# Replacements in a minibinder against a YCII-related protein

The target was a YCII-related domain-containing protein from Fulvivirgaceae.

Target sequence: MKEFITLAYPDGTHLGKLSTKEKQQHIDDVMAYLEDLDRQGKIKSAEPLADIGRQIIGKKGEITDGPFVETKETVAGFFHILAKDMEKAISIAKANPMFNLEEGGRLEVRPMGIINKI

Starting binder sequence: GFLLDLRREAKRRGMTHEEVMDRLRELLAEEGVPKRLALKIRFTFSPLIKYEPSFYSFTEEELEESEVGQVLRSLQEEWERIKAQ

In silico complex, binder last:
């Protein structure tokens, strides 16, 4: 099993327009997704991320920090998943409940370090 | 329960999203909430704070009758059931 990080960028404008009930249903769907992956041993961790923070930019001797620019593509969370390969990781990622929303969003799937399961 | 107490503190102090989530992590650890439920609670709180102005603006009565209040009570009841085991 290999490790992948998935980064969720839901459409923040669309999420803000959902009713309270619709927002709660979306969270319930996310938790059901995570619980199902956990039962299958396919997730190591997941966390929501705040849309405020700092960025650090620079090079040797010229490092600065400041607020990052908030956009409608603000990372809302990450999911650290286990899958046999990228094809399986993509299959897991496509099941993310954000893709049931009318204006879904974007999800990145990136390989991480090698899981030494020998 | 401690979730509604946290919401009261957040409203009273005008706490930022970061401050609420930091305090929530502390409370979850202090209460000994299991990893799975603690994750569910954090995933629930983050979008409530971010997208629900009513999280801060509702009176206690409005919150009690609201969908937001129902979500918080449901999570608290889930923790109470686990503790009773």
């Amino acid at each position: 099993m290999k490790e992948f990080i998935t980064l969720a960028y839901p459409d923040g404008t669309h999420l803000g327009k959902l009713s309270t009930k619709e927002k709660q249903q979306h969270i319930d769907d996310v938790m059901a997704y995570l619980e199902d992956l956990d039962r299958q041993g396919k997730i190591k961790s997941a966390e929501p991320l705040a849309d405020i923070g700092r960025q650090i930019i620079g090079k040797k001797g010229e490092i600065t920090d400041g607020p990052f620019v908030e956009t409608k593509e603000t990372v809302a969370g990450f999911f650290h998943i286990l899958a046999k390969d990228m094809e399986k990781a993509i299959s897991i990622a496509k099941a993310n409940p954000m893709f049931n929303l009318e204006e879904g969003g974007r999800l990145e799937v990136r390989p991480m370090g090698i899981i030494n399961k020998i | 329960g401690f979730l509604l107490d946290l919401r009261r503190e957040a409203k009273r102090r005008g706490m930022t999203h970061e401050e609420v989530m930091d305090r929530l992590r502390e409370l979850l650890a202090e209460e000994g909430v299991p990893k799975r439920l603690a994750l569910k609670i954090r995933f629930t709180f983050s979008p409530l704070i971010k997208y629900e102005p009513s999280f801060y603006s509702f009176t206690e009565e409005e919150l009690e009758e609201s969908e937001v209040g129902q979500v918080l009570r449901s999570l608290q009841e889930e923790w109470e059931r686990i503790k009773a085991q």

All complexes were modeled, and the binding outcomes drawn from them are predictions rather than measurements.

## Design 1: H17F

Binder H17, in helix 2, had no steady target contact. Per the model, binding after H17F rose relative to the starting binder, and this design became the template for further replacements. F17 made no steady contact either, but binder P47 now met target A50 and binder K50 met target G12, so the effect may have been indirect.

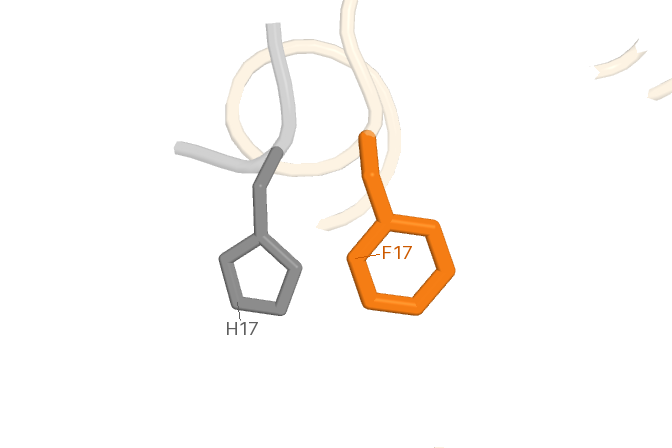
H17F, with the old binder laid onto the new pose, the old side chain gray and the new orange; target residues, blue in close-ups, were too distant to draw. Here and below, any dashes link polar atoms that lie close in one sampled model; the description keeps to bonds found in a majority of the models.

## Design 2: L39Q+F43W+P47F+F58Y

In binder helix 3, L39 touched target M31 and E47, F43 touched target V30, E47 and P48, and P47 touched target A50 and D51. Binder loop residue F58 had no steady partner. The design outperformed the template in predicted binding and replaced it.

In a shifted pose, Q39 hydrogen-bonded to the target A46 backbone, W43 covered target M31, A46, E47, P48 and F79, and F47 lay against target L15, K23, H26 and I27. Y58 stayed unengaged, while binder F17 reached target A50. The larger rings probably buried more nonpolar surface, though no replacement was isolated.

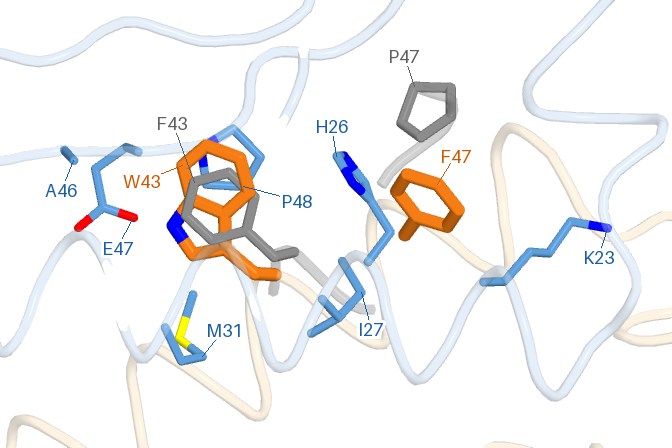
F43W and P47F with target K23, H26, I27, M31, A46, E47 and P48.

## Design 3: F17V+R42G+F47Y+E67H

Binder F17 rested on target L49 and A50, R42 (helix 3) formed a salt bridge with target E47, F47 contacted target L15, K23, H26 and I27, and E67 (helix 5) touched target T20. The replacements were predicted to destabilize the complex greatly. V17 and G42 lost their partners, and Y47 kept only target K23 and I27. Reduced packing and a helix-loosening glycine may both have contributed.

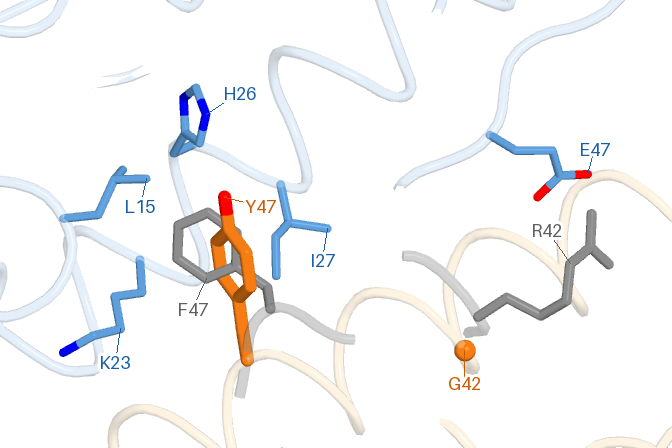
F47Y and R42G with target L15, K23, H26, I27 and E47.

## Design 4: K40E+W43S+S46W+E67H

In binder helix 3, K40 touched target M31, S46 touched target P48, and W43 spanned both; binder E67 met target T20. Modeled binding fell far below the template's. No reliable pose emerged, so new contacts could not be read, but losing the broad W43 ring was a plausible cause.

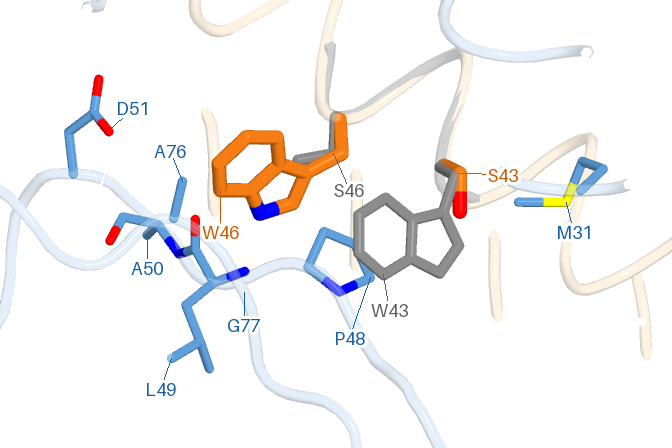
W43S and S46W laid onto the earlier pose, near target M31, P48, L49, A50 and D51.

## Design 5: E52D

Binder loop residue E52 hydrogen-bonded to target T20 and lay against target K23, forming a salt bridge. The binder carrying E52D underperformed the template in predicted binding. D52 only grazed both residues, and the backbone hydrogen bond between binder Y51 and target K23 disappeared. Aspartate kept the charge but, one carbon shorter, apparently lacked the reach.

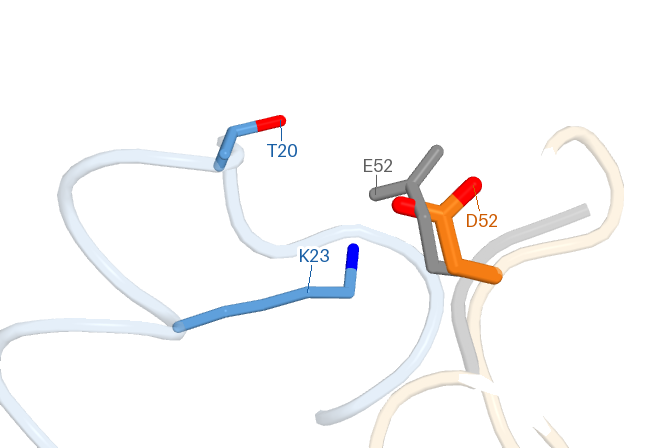
E52D with target T20 and K23.

## Design 6: E52P

Proline next replaced binder E52, the partner of target T20 and K23. It strongly destabilized the modeled complex. P52 barely reached target K23. Its compact ring probably offered too little packing to replace the lost contacts, and may have constrained the loop.

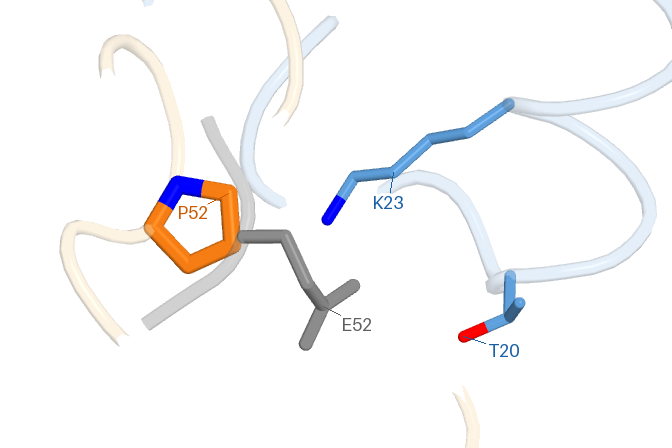
E52P with target T20 and K23.

## Design 7: W43N+V68A

Binder W43 covered the target patch around M31, P48 and F79, while V68, in helix 5, brushed target T20. Computed binding dropped sharply relative to the template, and the pose was uncertain. A small polar asparagine likely suited that largely nonpolar patch poorly, although V68A could have contributed.

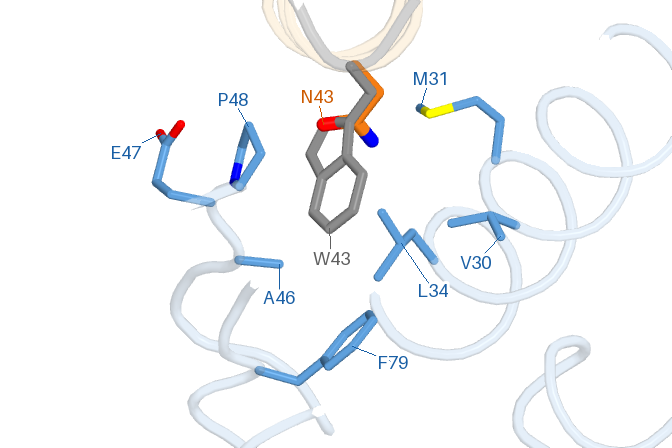
W43N with target V30, M31, L34, A46, E47, P48 and F79.

## Design 8: Y51D

Binder Y51, in helix 3, touched target G12 and L15 and shared a backbone hydrogen bond with target K23. The design roughly matched the template in predicted binding and was not kept. D51 merely skimmed target K23, but binder R36, Q39 and L48 gained contacts with target L34, M31 and T20, respectively, perhaps offsetting the losses.

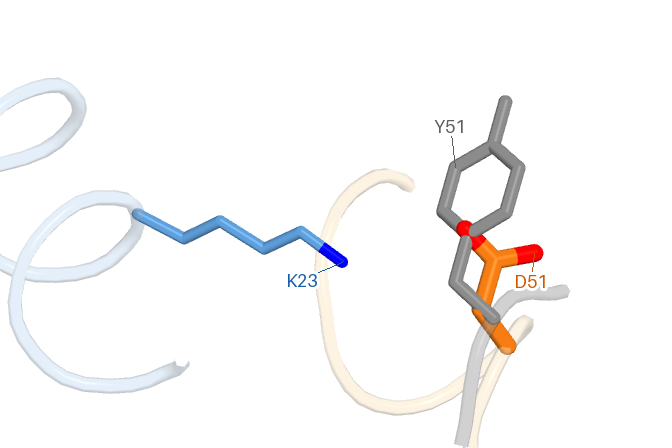
Y51D with target K23, the old binder laid onto the new pose.

## Design 9: V71I

Binder V71, in helix 5, sat against target Q24. V71I was predicted to stabilize the complex and entered the template. I71 had the same partner, so the contacts did not explain the gain; its extra carbon may have made the fit snugger.

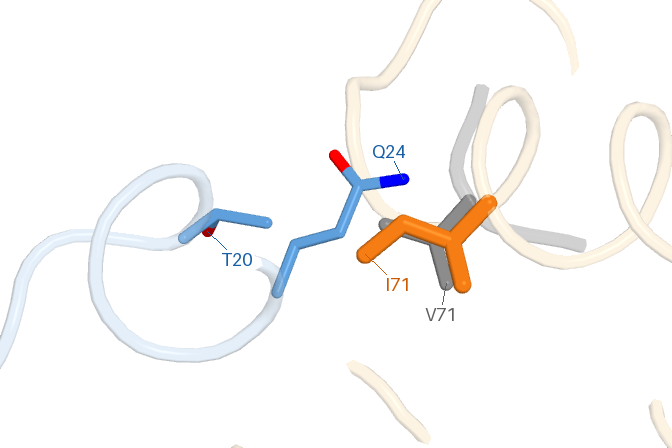
V71I with target T20 and Q24.

## Design 10: Q39E+R42Y+Y51K+E67D

Binder Q39 bonded to the target A46 backbone, R42 paired with target E47, Y51 contacted target G12, L15 and K23, and E67 touched target T20. Per the model, binding moved steeply downward from the template. E39 lost the hydrogen bond, and Y42 traded the salt bridge for contact with target P48. K51 gained a salt bridge to target D51, and D67 a hydrogen bond to target T20, but these apparently could not compensate.

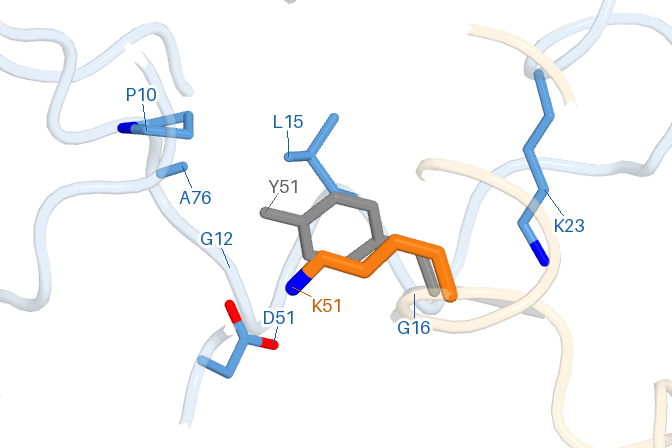
Y51K with target G12, L15, K23 and D51.

## Design 11: F17V+K40Q+R42Y+V68M

Binder F17 touched target L49 and A50, while binder K40, R42 and V68 met target M31, E47 and, faintly, T20. This design was predicted to underperform the template by a wide margin. Q40 and M68 retained those contacts, Y42 moved to target P48, and V17 disengaged. As in design 3, lost F17 packing was a possible but unisolated cause.

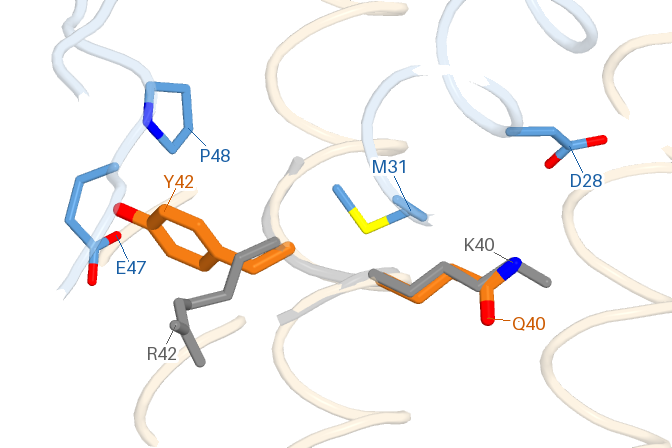
K40Q and R42Y with target D28, M31, E47 and P48.

## Design 12: R13E+E52I

Binder R13, in helix 1, had no steady partner, and E52 made polar bonds to target T20 and K23. The pair of replacements stabilized the modeled complex, giving a new template. E13 remained unengaged, I52 packed against target K23, and binder K40 gained a salt bridge with target D28. Alongside designs 5 and 6, this suggested that reaching the lysine's hydrocarbon stem mattered more than charge, though R13E may have shared the credit.

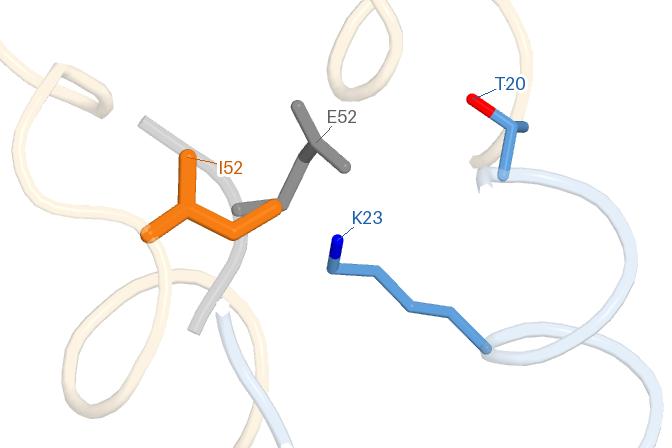
E52I with target T20 and K23.

## Design 13: R42Q+S74P

Binder R42 paired with target E47, and S74, in helix 5, grazed target Q24. Predicted binding moved neither clearly up nor down, and the template stayed. Q42 had no steady contact and P74 remained marginal, so the salt bridge appeared dispensable.

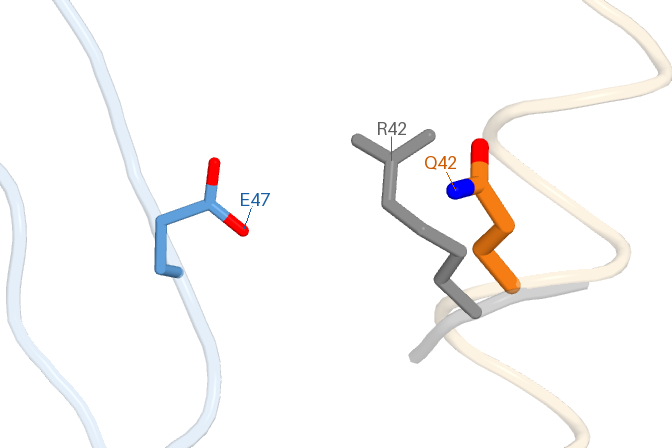
R42Q with target E47.

## Design 14: Q39M

In this template, binder Q39 only lightly touched target M31, L34 and A46. The binder carrying Q39M fell far short of the template in computed binding. M39 packed against target I43, S45 and A46, the pose shifted, and salt bridges from binder R36 and K40 to target E35 and D28 gave way to others. Methionine may have drawn the binder into a poorer overall placement.

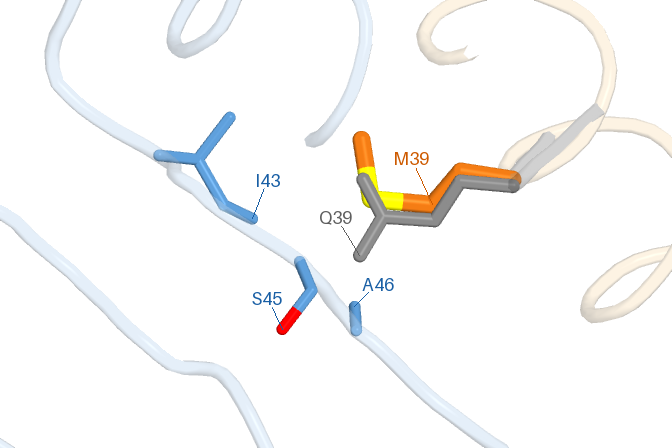
Q39M with target I43, S45 and A46, the old binder laid onto the new pose.

## Design 15: M21I+R42N+Y51D+I52Y

Binder M21, in helix 2, brushed target P48, R42 paired with target E47, Y51 touched target G12 and L15, and I52 touched target K23. The replacements greatly destabilized the predicted complex. I21 and N42 made little contact, while binder D51 formed a salt bridge with target K23 and Y52 hydrogen-bonded to target T20. The pose shifted and binder F17 left target L49 and A50, which may have outweighed the new bonds.

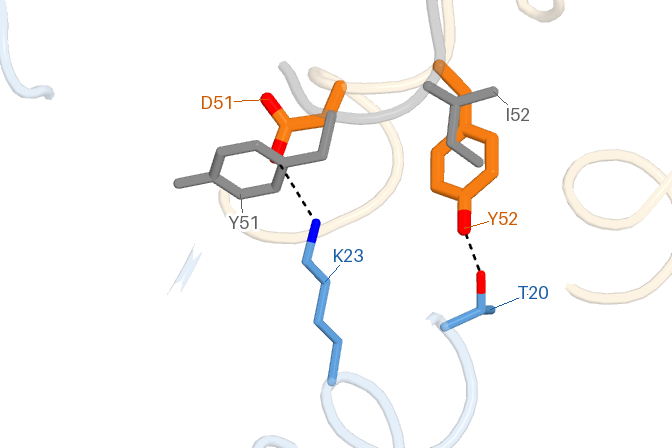
Y51D and I52Y with target T20 and K23, the old binder laid onto the new pose.

## Design 16: W43M

Binder W43 lay across target M31, A46, E47, P48, G77 and F79. Modeled binding after W43M sank well below the template's. M43 reached only target V30, L34 and P48. This lone replacement isolated the tryptophan's importance: a flexible hydrophobic chain apparently could not stand in for the broad, flat ring.

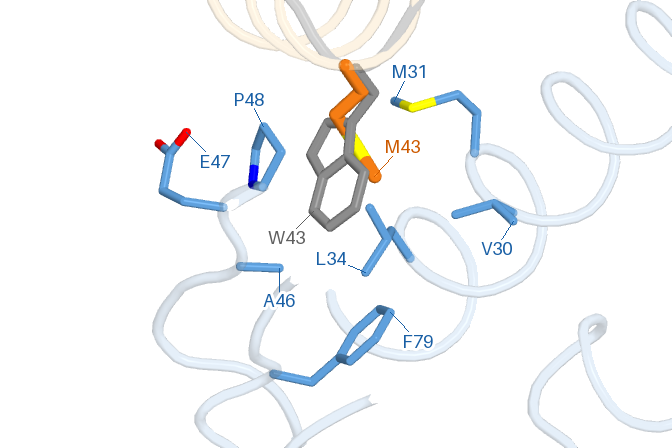
W43M with target V30, M31, L34, A46, E47, P48 and F79.

## Design 17: R42F+S46R+F47A+K50R

Binder R42 and S46 met target E47 and P48, and F47 touched target L15, K23 and I27. Binder K50, also in helix 3, hydrogen-bonded to the target backbone at L49, V75 and A76. The design greatly underperformed the template in predicted binding and could not be placed reliably. Removing the F47 ring or disturbing the lysine's bonds could each have been responsible.

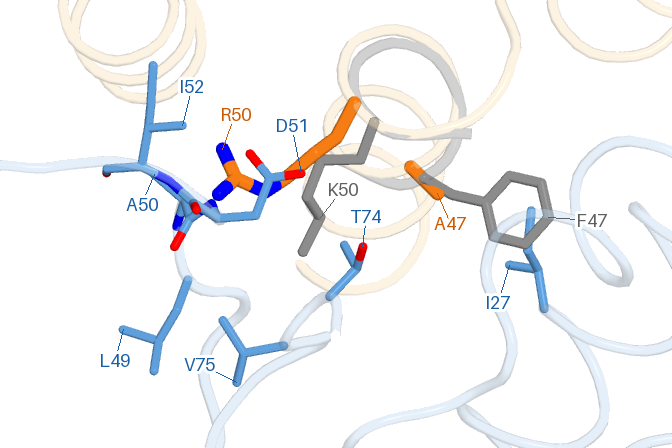
K50R and F47A laid onto the earlier pose, near target I27, L49, D51 and V75.

## Design 18: R36K+R42M

In binder helix 3, R36 and R42 formed salt bridges with target E35 and E47. The replacements left predicted stability about unchanged and were not carried forward. K36 preserved its bridge, while M42 had no steady contact, again suggesting that pairing with target E47 added little.

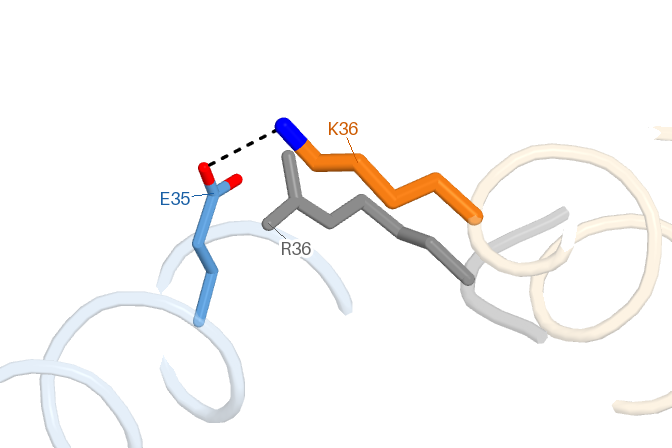
R36K with target E35.

## Design 19: R42A+W43Y+T44L+E67V

Binder R42 paired with target E47, W43 covered the patch around target P48, neighboring T44 touched target I27, and E67 contacted target T20 and K23. Per the model, binding declined steeply relative to the template. Without a dependable pose the cause stayed open, though the smaller ring at position 43 and the loss of E67's salt bridge to target K23 were candidates.

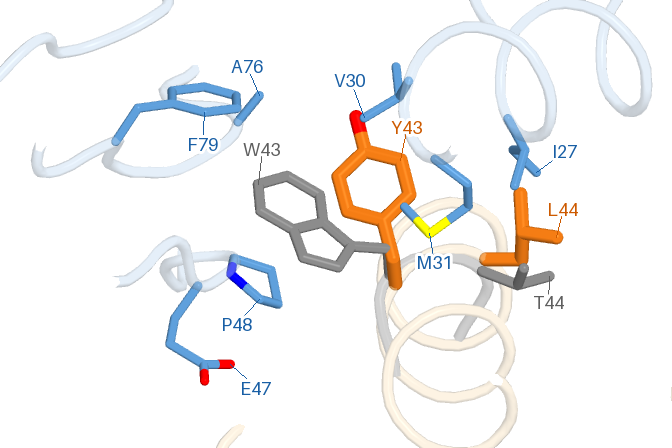
W43Y and T44L laid onto the earlier pose, near target I27, M31, P48 and F79.

## Final design

The best was design 12, which carried R13E+H17F+L39Q+F43W+P47F+E52I+F58Y+V71I. Its predicted binding was far better than the starting binder's, and its interface was modeled with confidence.

Final binder sequence: GFLLDLRREAKREGMTFEEVMDRLRELLAEEGVPKRLAQKIRWTFSFLIKYIPSFYSYTEEELEESEVGQILRSLQEEWERIKAQ

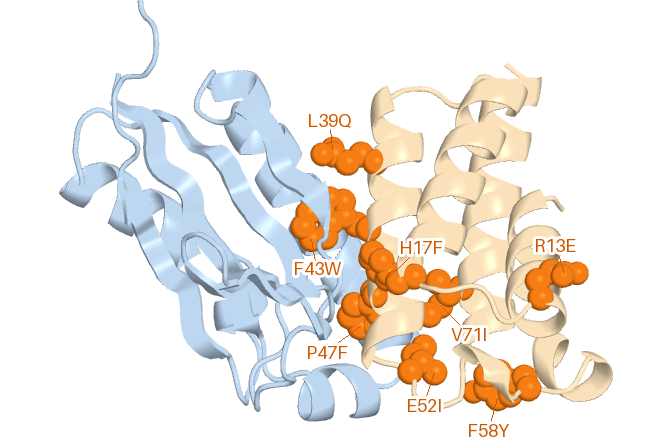
The whole final complex, with the target pale blue, the binder pale orange and side chains that differ from the start as orange spheres.

## What the predictions favored

The predictions favored an interface carried by binder helix 3, most clearly by tryptophan at position 43 against target M31, P48 and F79. Phenylalanine at binder position 47 suited target L15, K23 and I27, and lysine at 50 bonded to the target backbone, though both were changed only in combinations. Around this core, the model preferred phenylalanine at binder position 17, isoleucine at 71, and a side chain at 52 able to pack against target K23, such as isoleucine. Positive residues at binder positions 36 and 40 complemented target E35 and D28, while positions 42 and 51 tolerated some variation.

The predictions argued against smaller side chains at binder position 43, methionine in place of Q39, and aspartate or proline at 52. Combinations that removed the ring of binder F17 or F47 also fared poorly, and new polar bonds did not rescue designs 10 and 15, which gave up established contacts.